User: How does this starting minibinder sit on its target, chloramphenicol acetyltransferase from Vagococcus?

Target: MTFNQINRQTWKRNKYFENYMASQTSFSMTVDIDITDLYEFLKEHHYKLYPALIFMTTKVVNNHIEFRTTFNSDNKLGYWSKMEPSYTIFDSASKEFYVRWLDECDSFKEFHKCYLEKQKIPYEKNSFSEEDMPENCFAISMIPWQSFTGFNLNINNNTNYLLPITTFGKYYMREDTRWLPVSIQVHHAVCDGYHASLFIEELQQLANNPQHLK

Starting design: MSDFEKLLAQSAAAFQVLAQEKMRQRKKGKKIKAASIRQNEDGDIEFKAKLSDGSFILIKRPSIH

Predicted complex (target, then binder):
Amino acid sequence: MTFNQINRQTWKRNKYFENYMASQTSFSMTVDIDITDLYEFLKEHHYKLYPALIFMTTKVVNNHIEFRTTFNSDNKLGYWSKMEPSYTIFDSASKEFYVRWLDECDSFKEFHKCYLEKQKIPYEKNSFSEEDMPENCFAISMIPWQSFTGFNLNINNNTNYLLPITTFGKYYMREDTRWLPVSIQVHHAVCDGYHASLFIEELQQLANNPQHLK
Amino acid sequence: MSDFEKLLAQSAAAFQVLAQEKMRQRKKGKKIKAASIRQNEDGDIEFKAKLSDGSFILIKRPSIH
């Protein structure tokens, strides 16, 4: 994985970037996606939904430079060649959300196996893991108790966080269709409504064609 | 489950705190080994992290009423 610095002097977006950074403009888009075919595939093959959503979201993010554009630890603007997912897991005993992360990979079967193995490790033991949280992580969350129709993260406190945040809600049935609420929040300095719409469209296409998870 | 649902919504909002802290600690040559988010008894959001040097961070944010 590499960090590709953007030359702001030649970057056509730079003027818009500066303006949106100054105004700290972030926005979100919330849409229900049809996961009927995805859900049936996962059920047939004994896969869990959340790791499939994490895997698919990571593929969409890695398809677009705009979702990988950020400041690195040296405060340089650029994009990572590859992003890794970080995600939340709720522990009902402690009532805490633990943050976990996995390496992106091409094989969902292998990704799902890694997800399950990491899920078996108590969080206290994960504190002694040999792997640190990678710098090139982006955020995924799930709110499995709420079928939200709108979800907005109003946590922008003068931050330079440019990476997307994806949140999944509780799926529900309407007639014969299984609907999953999904929200993406992006920073307008690096993403437009076009990119947020692309995210939703590509995620829906992956859900419609679950054979990519074989 | 009301407090539960509130905590879940706020946990998603805490990801920017995590991202900021990840970047800040990497500038100091430190990495995050573990992180968690919870709502304490006062309703405040607590972000906890263990760092690569064995030290810990606790960040609190007031609850929204």

Advisor: The binder's helix lies across the target's strands, with F15 among target residues including Y87, V99, A139 and I165. Binder A35 and I37 form backbone hydrogen bonds with target V99 and F97, pairing strand to strand. Binder R26, K33 and K48 make salt bridges to target E135, D132 and E96, respectively. All structures and binding effects here are computed predictions, not laboratory measurements.

User: What does K33R do?

Advisor: In the binder's first strand, K33 pairs with target D132 and hydrogen-bonds to the backbone of target S129. With arginine, the modelled interaction gets stronger, and this design becomes the baseline. R33 keeps the salt bridge but drops the hydrogen bond, while binder S11 gains one to target S141. The benefit may therefore lie partly elsewhere in the interface.

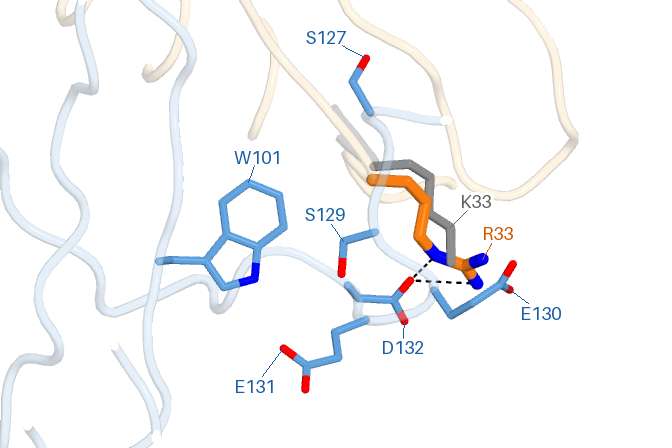
K33R, with the old side chain gray, the new one orange and target residues, including S129 and D132, blue. Here and below, any dashes link polar atoms that lie close in one sampled model; the text goes by what most predictions agree on, which may be fewer bonds.

User: What about R26Y?

Advisor: R26, on the binder's helix, touches target S73 and pairs with target E135. This design is inferior by the score. Y26 finds no lasting partner and the binder sits differently, suggesting that the salt bridge helps position this baseline.

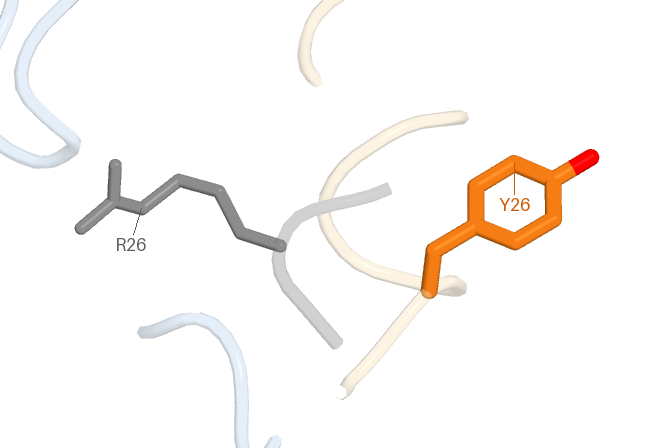
R26Y, with the old binder overlaid on the new pose.

User: How does Q10T fare?

Advisor: Binder Q10 is a helix residue with no consistent target contact. The modelled interaction is about as strong as before, so the baseline stays. T10 also lacks a partner, which probably explains why the swap matters so little.

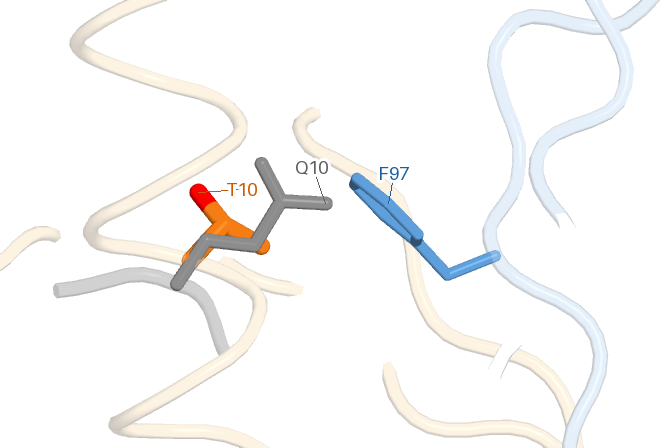
Q10T, shown with target F97.

User: And K48R?

Advisor: From the binder's second strand, K48 forms a salt bridge with target E96. By the score, the design is level with the baseline, and K48 stays. Arginine makes the same bridge, so either positive side chain seems to serve.

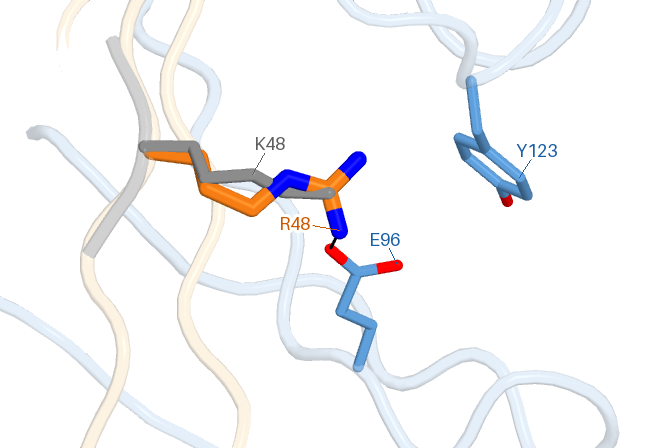
K48R, shown with target E96 and Y123.

User: What happens with A34K?

Advisor: In the baseline, A34 on the binder's first strand rests against target F128. The modelled interaction gets much weaker. K34 instead touches target Y123 and hydrogen-bonds to target S129 and the E124 backbone, while binder K22 loses its bond to the backbone of target P134. A long, charged side chain may be costly to fit where alanine sits, despite the new bonds.

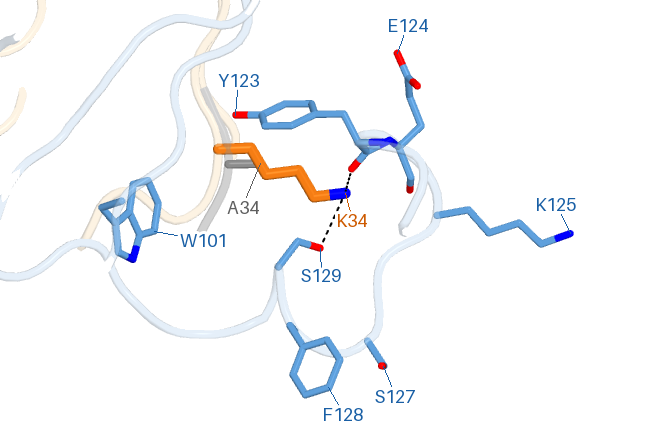
A34K among target Y123, E124, F128 and S129.

User: What does R26I give?

Advisor: It replaces the helix arginine that meets target S73 and E135, and the result is inferior by the score. I26 holds no steady contact, the binder shifts, and its Q16 leaves target T159 and Y161. Isoleucine has neither arginine's reach nor its charge, which this baseline appears to use.

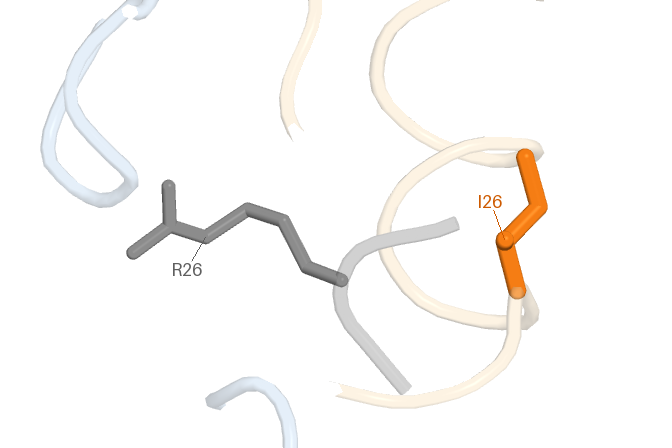
R26I, with the old binder superimposed on the new pose.

User: And R26S?

Advisor: Binder R26 again gives up its contacts with target S73 and E135. The modelled interaction gets weaker, so arginine stays. S26 has no regular partner and the pose changes. Since a small polar residue also falls short, the missing arginine contacts seem a likelier cause in this baseline than bulk.

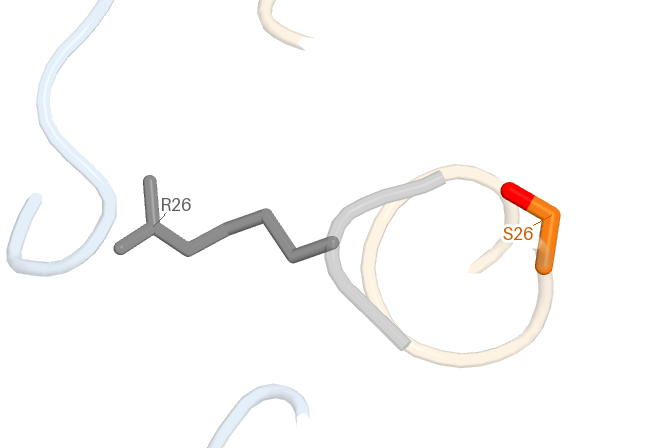
R26S, with the old binder laid over the new pose.

User: How about F15W?

Advisor: Midway along the binder's helix, F15 lies against target T88, A139, I140 and I165. The design is superior by the score, making K33R+F15W the baseline. W15 touches target S86, Y87, T88, V99, A139 and I165, and hydrogen-bonds to target S141. The larger ring probably fills this partly polar site better, and it offers an NH that phenylalanine lacks.

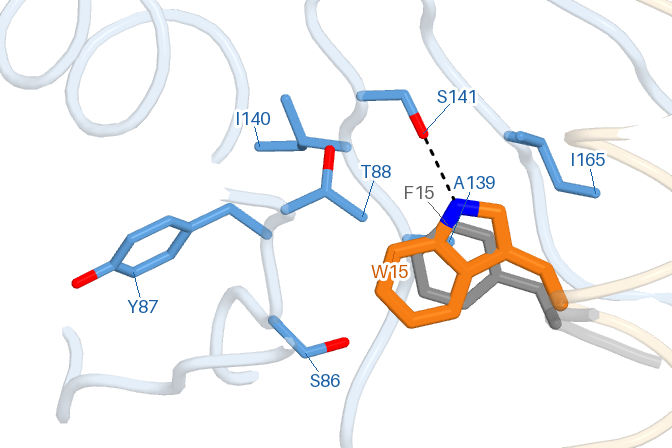
F15W among target S86, Y87, T88, A139, S141 and I165.

User: What follows from R38E?

Advisor: R38, on the binder's first strand, leans against target E96. This design is far inferior by the score. The prediction settles on no reliable placement, so new contacts cannot be described. Repulsion between the new glutamate and target E96 is a plausible cause.

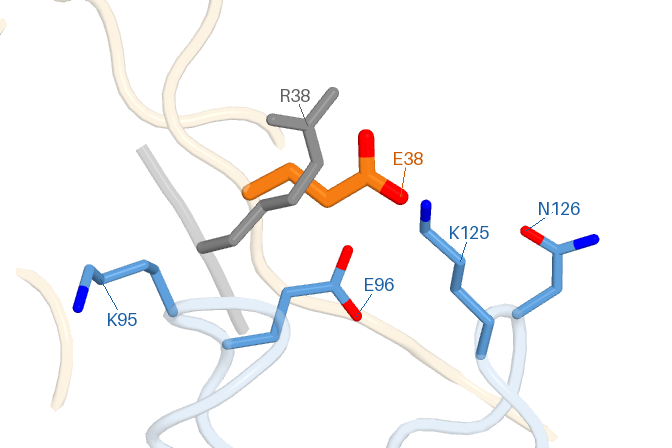
R38E, shown with target K95, E96, K125 and N126.

User: What about R26Q?

Advisor: The baseline's R26 still touches target S73 and forms its bridge to target E135. Glutamine makes the modelled interaction weaker. Q26 reaches both residues but cannot form the salt bridge, and binder K31 loses its own bridge to target D132. Contact without charge seems insufficient in this baseline.

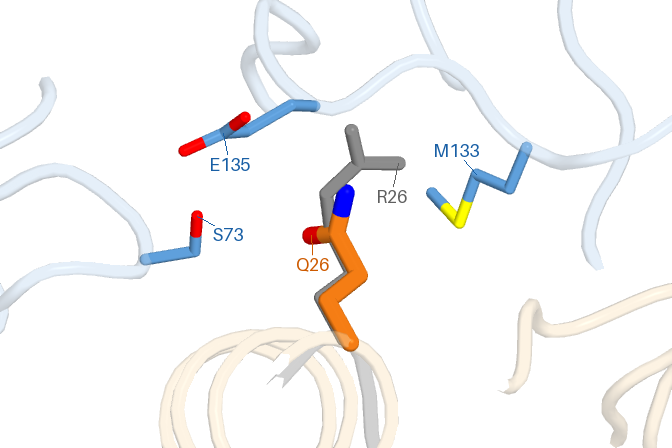
R26Q, shown with target S73, M133 and E135.

User: How does A19H compare?

Advisor: A19, on the binder's helix, touches target Y161. The modelled interaction gets stronger, and the baseline becomes K33R+F15W+A19H. H19 keeps that partner, while binder Q16 and M23 gain contacts with target N157 and E135, respectively. Histidine's ring may offer the tyrosine more surface than a methyl group can.

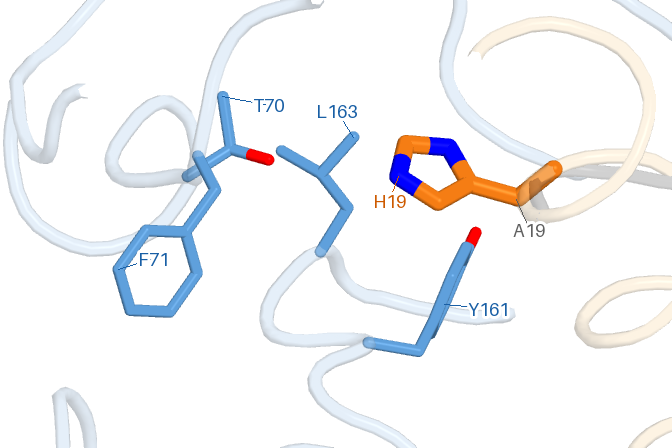
A19H, shown with target T70, F71, Y161 and L163.

User: And K27Y?

Advisor: K27, on the binder's helix, only grazes target S73. By the score, the design is far inferior. Y27 has no stable contact, and the helix's other end rearranges, with binder E5 leaving target F151 and L153. The local contacts do not explain so large a drop.

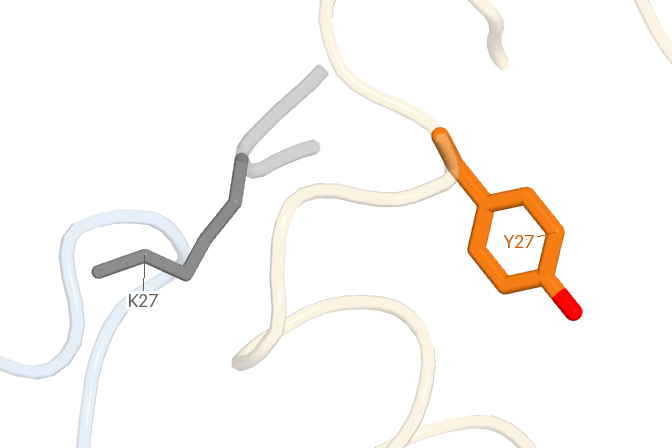
K27Y, with the old binder overlaid on the new pose.

User: What does W15V do?

Advisor: Binder W15 spans the site around target Y87, V99 and A139 and bonds to target S141. With valine, the modelled interaction gets weaker. V15 touches only target Y161 and I165. It is probably too small to fill the site, and its side chain cannot hydrogen-bond.

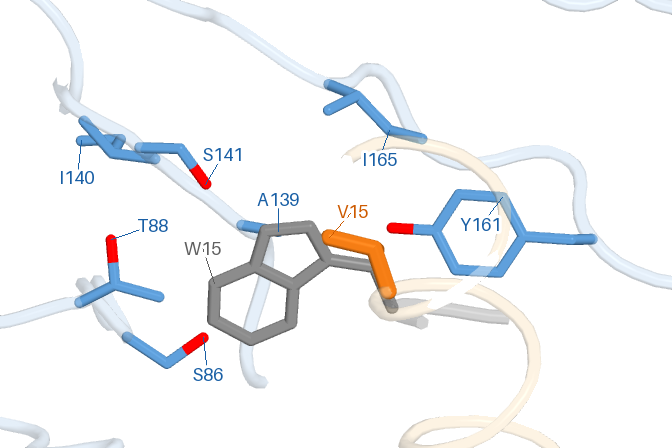
W15V among target T88, A139, S141, Y161 and I165.

User: How about K50R?

Advisor: K50, on the binder's second strand, just brushes target N126. The modelled interaction is essentially unchanged, and the edit is not kept. R50 lies against target F128, a contact that apparently adds little.

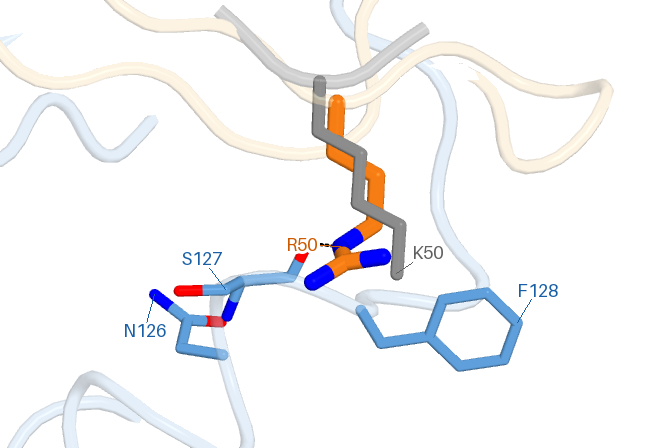
K50R, shown with target N126, S127 and F128.

User: What happens with L18V?

Advisor: From the binder's helix, L18 touches target V99 and M133. The design roughly ties the baseline by the score, so leucine stays. V18 keeps only target M133, while binder K22 gains target C137. A smaller hydrophobic residue seems adequate here.

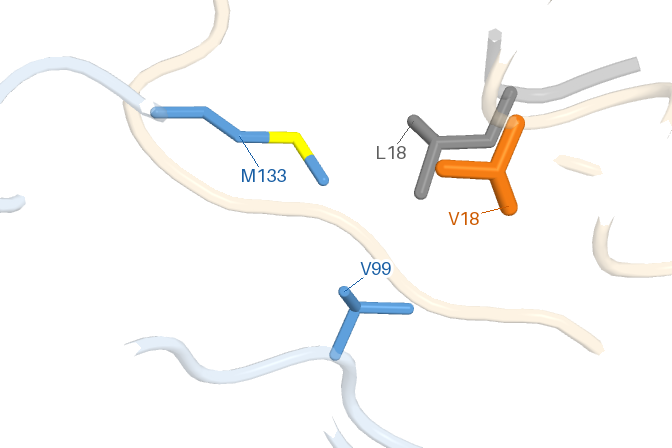
L18V, shown with target V99 and M133.

User: What does R26S do on the present baseline?

Advisor: Here binder R26 touches target S73, pairs with target E135 and also bonds to the backbone of target M133. This time the modelled interaction holds about steady, and the baseline stays. S26 merely skims target S73. W15 and H19 may now secure the helix enough to spare the arginine, though their separate roles in this are not isolated.

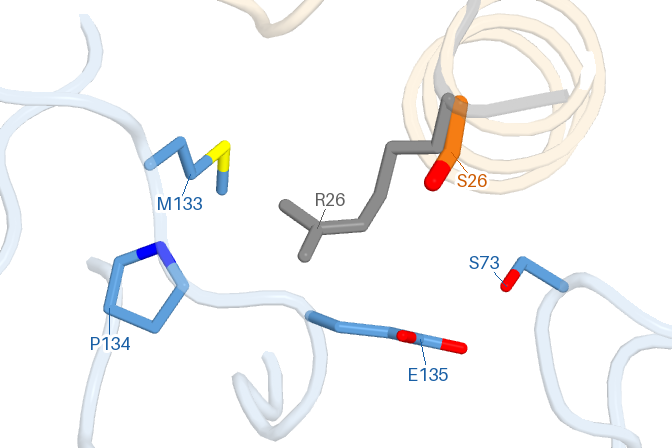
R26S, shown with target S73, M133, P134 and E135.

User: And L8A?

Advisor: Early in the binder's helix, L8 contacts target T167 and S183. The design is superior by the score and becomes the baseline. A8 keeps target T167, and the binder shifts, its F4 leaving target Q146 and F148 for target T30, T167 and F168. Removing bulk probably lets the nearby phenylalanine settle against the target's strands.

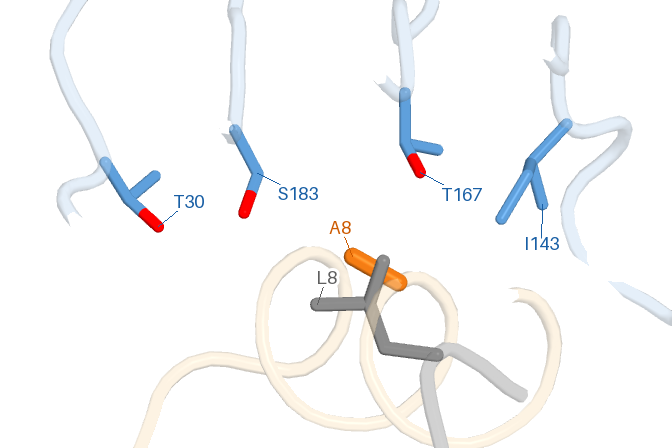
L8A, shown with target T30, I143, T167 and S183.

User: Which design is best overall?

Advisor: L8A+F15W+A19H+K33R, which is far superior to the start by the score and has a confidently predicted interface.

Final design: MSDFEKLAAQSAAAWQVLHQEKMRQRKKGKKIRAASIRQNEDGDIEFKAKLSDGSFILIKRPSIH

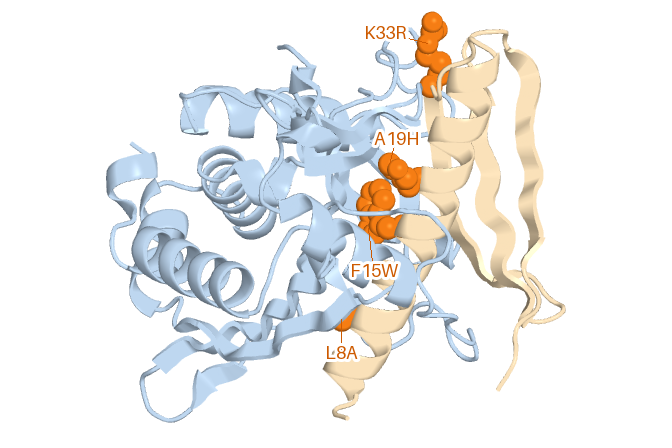
The whole final complex, with the target pale blue, the binder pale orange and the side chains of L8A+F15W+A19H+K33R as orange spheres.

User: What does this target want from a binder?

Advisor: The predictions favor a helix carrying well-placed rings. Tryptophan is preferred to phenylalanine or valine at binder position 15, where it packs broadly and bonds to target S141. Histidine at 19 suits target Y161, and alanine at 8 appears to leave room for binder F4 against target T167 and F168. At 18, leucine or valine serves.

They also favor backbone pairing of binder A35 and I37 with target V99 and F97, with positive side chains nearby: arginine at 33 for target D132, and arginine at 38 plus lysine or arginine at 48 for target E96. Arginine at 26, facing target E135, is the safest choice, although serine is tolerated once W15 and H19 are both present.

On the binder, the predictions argue against glutamate at 38, lysine in place of the small A34, tyrosine at 27 and shrinking the anchor at 15 to valine.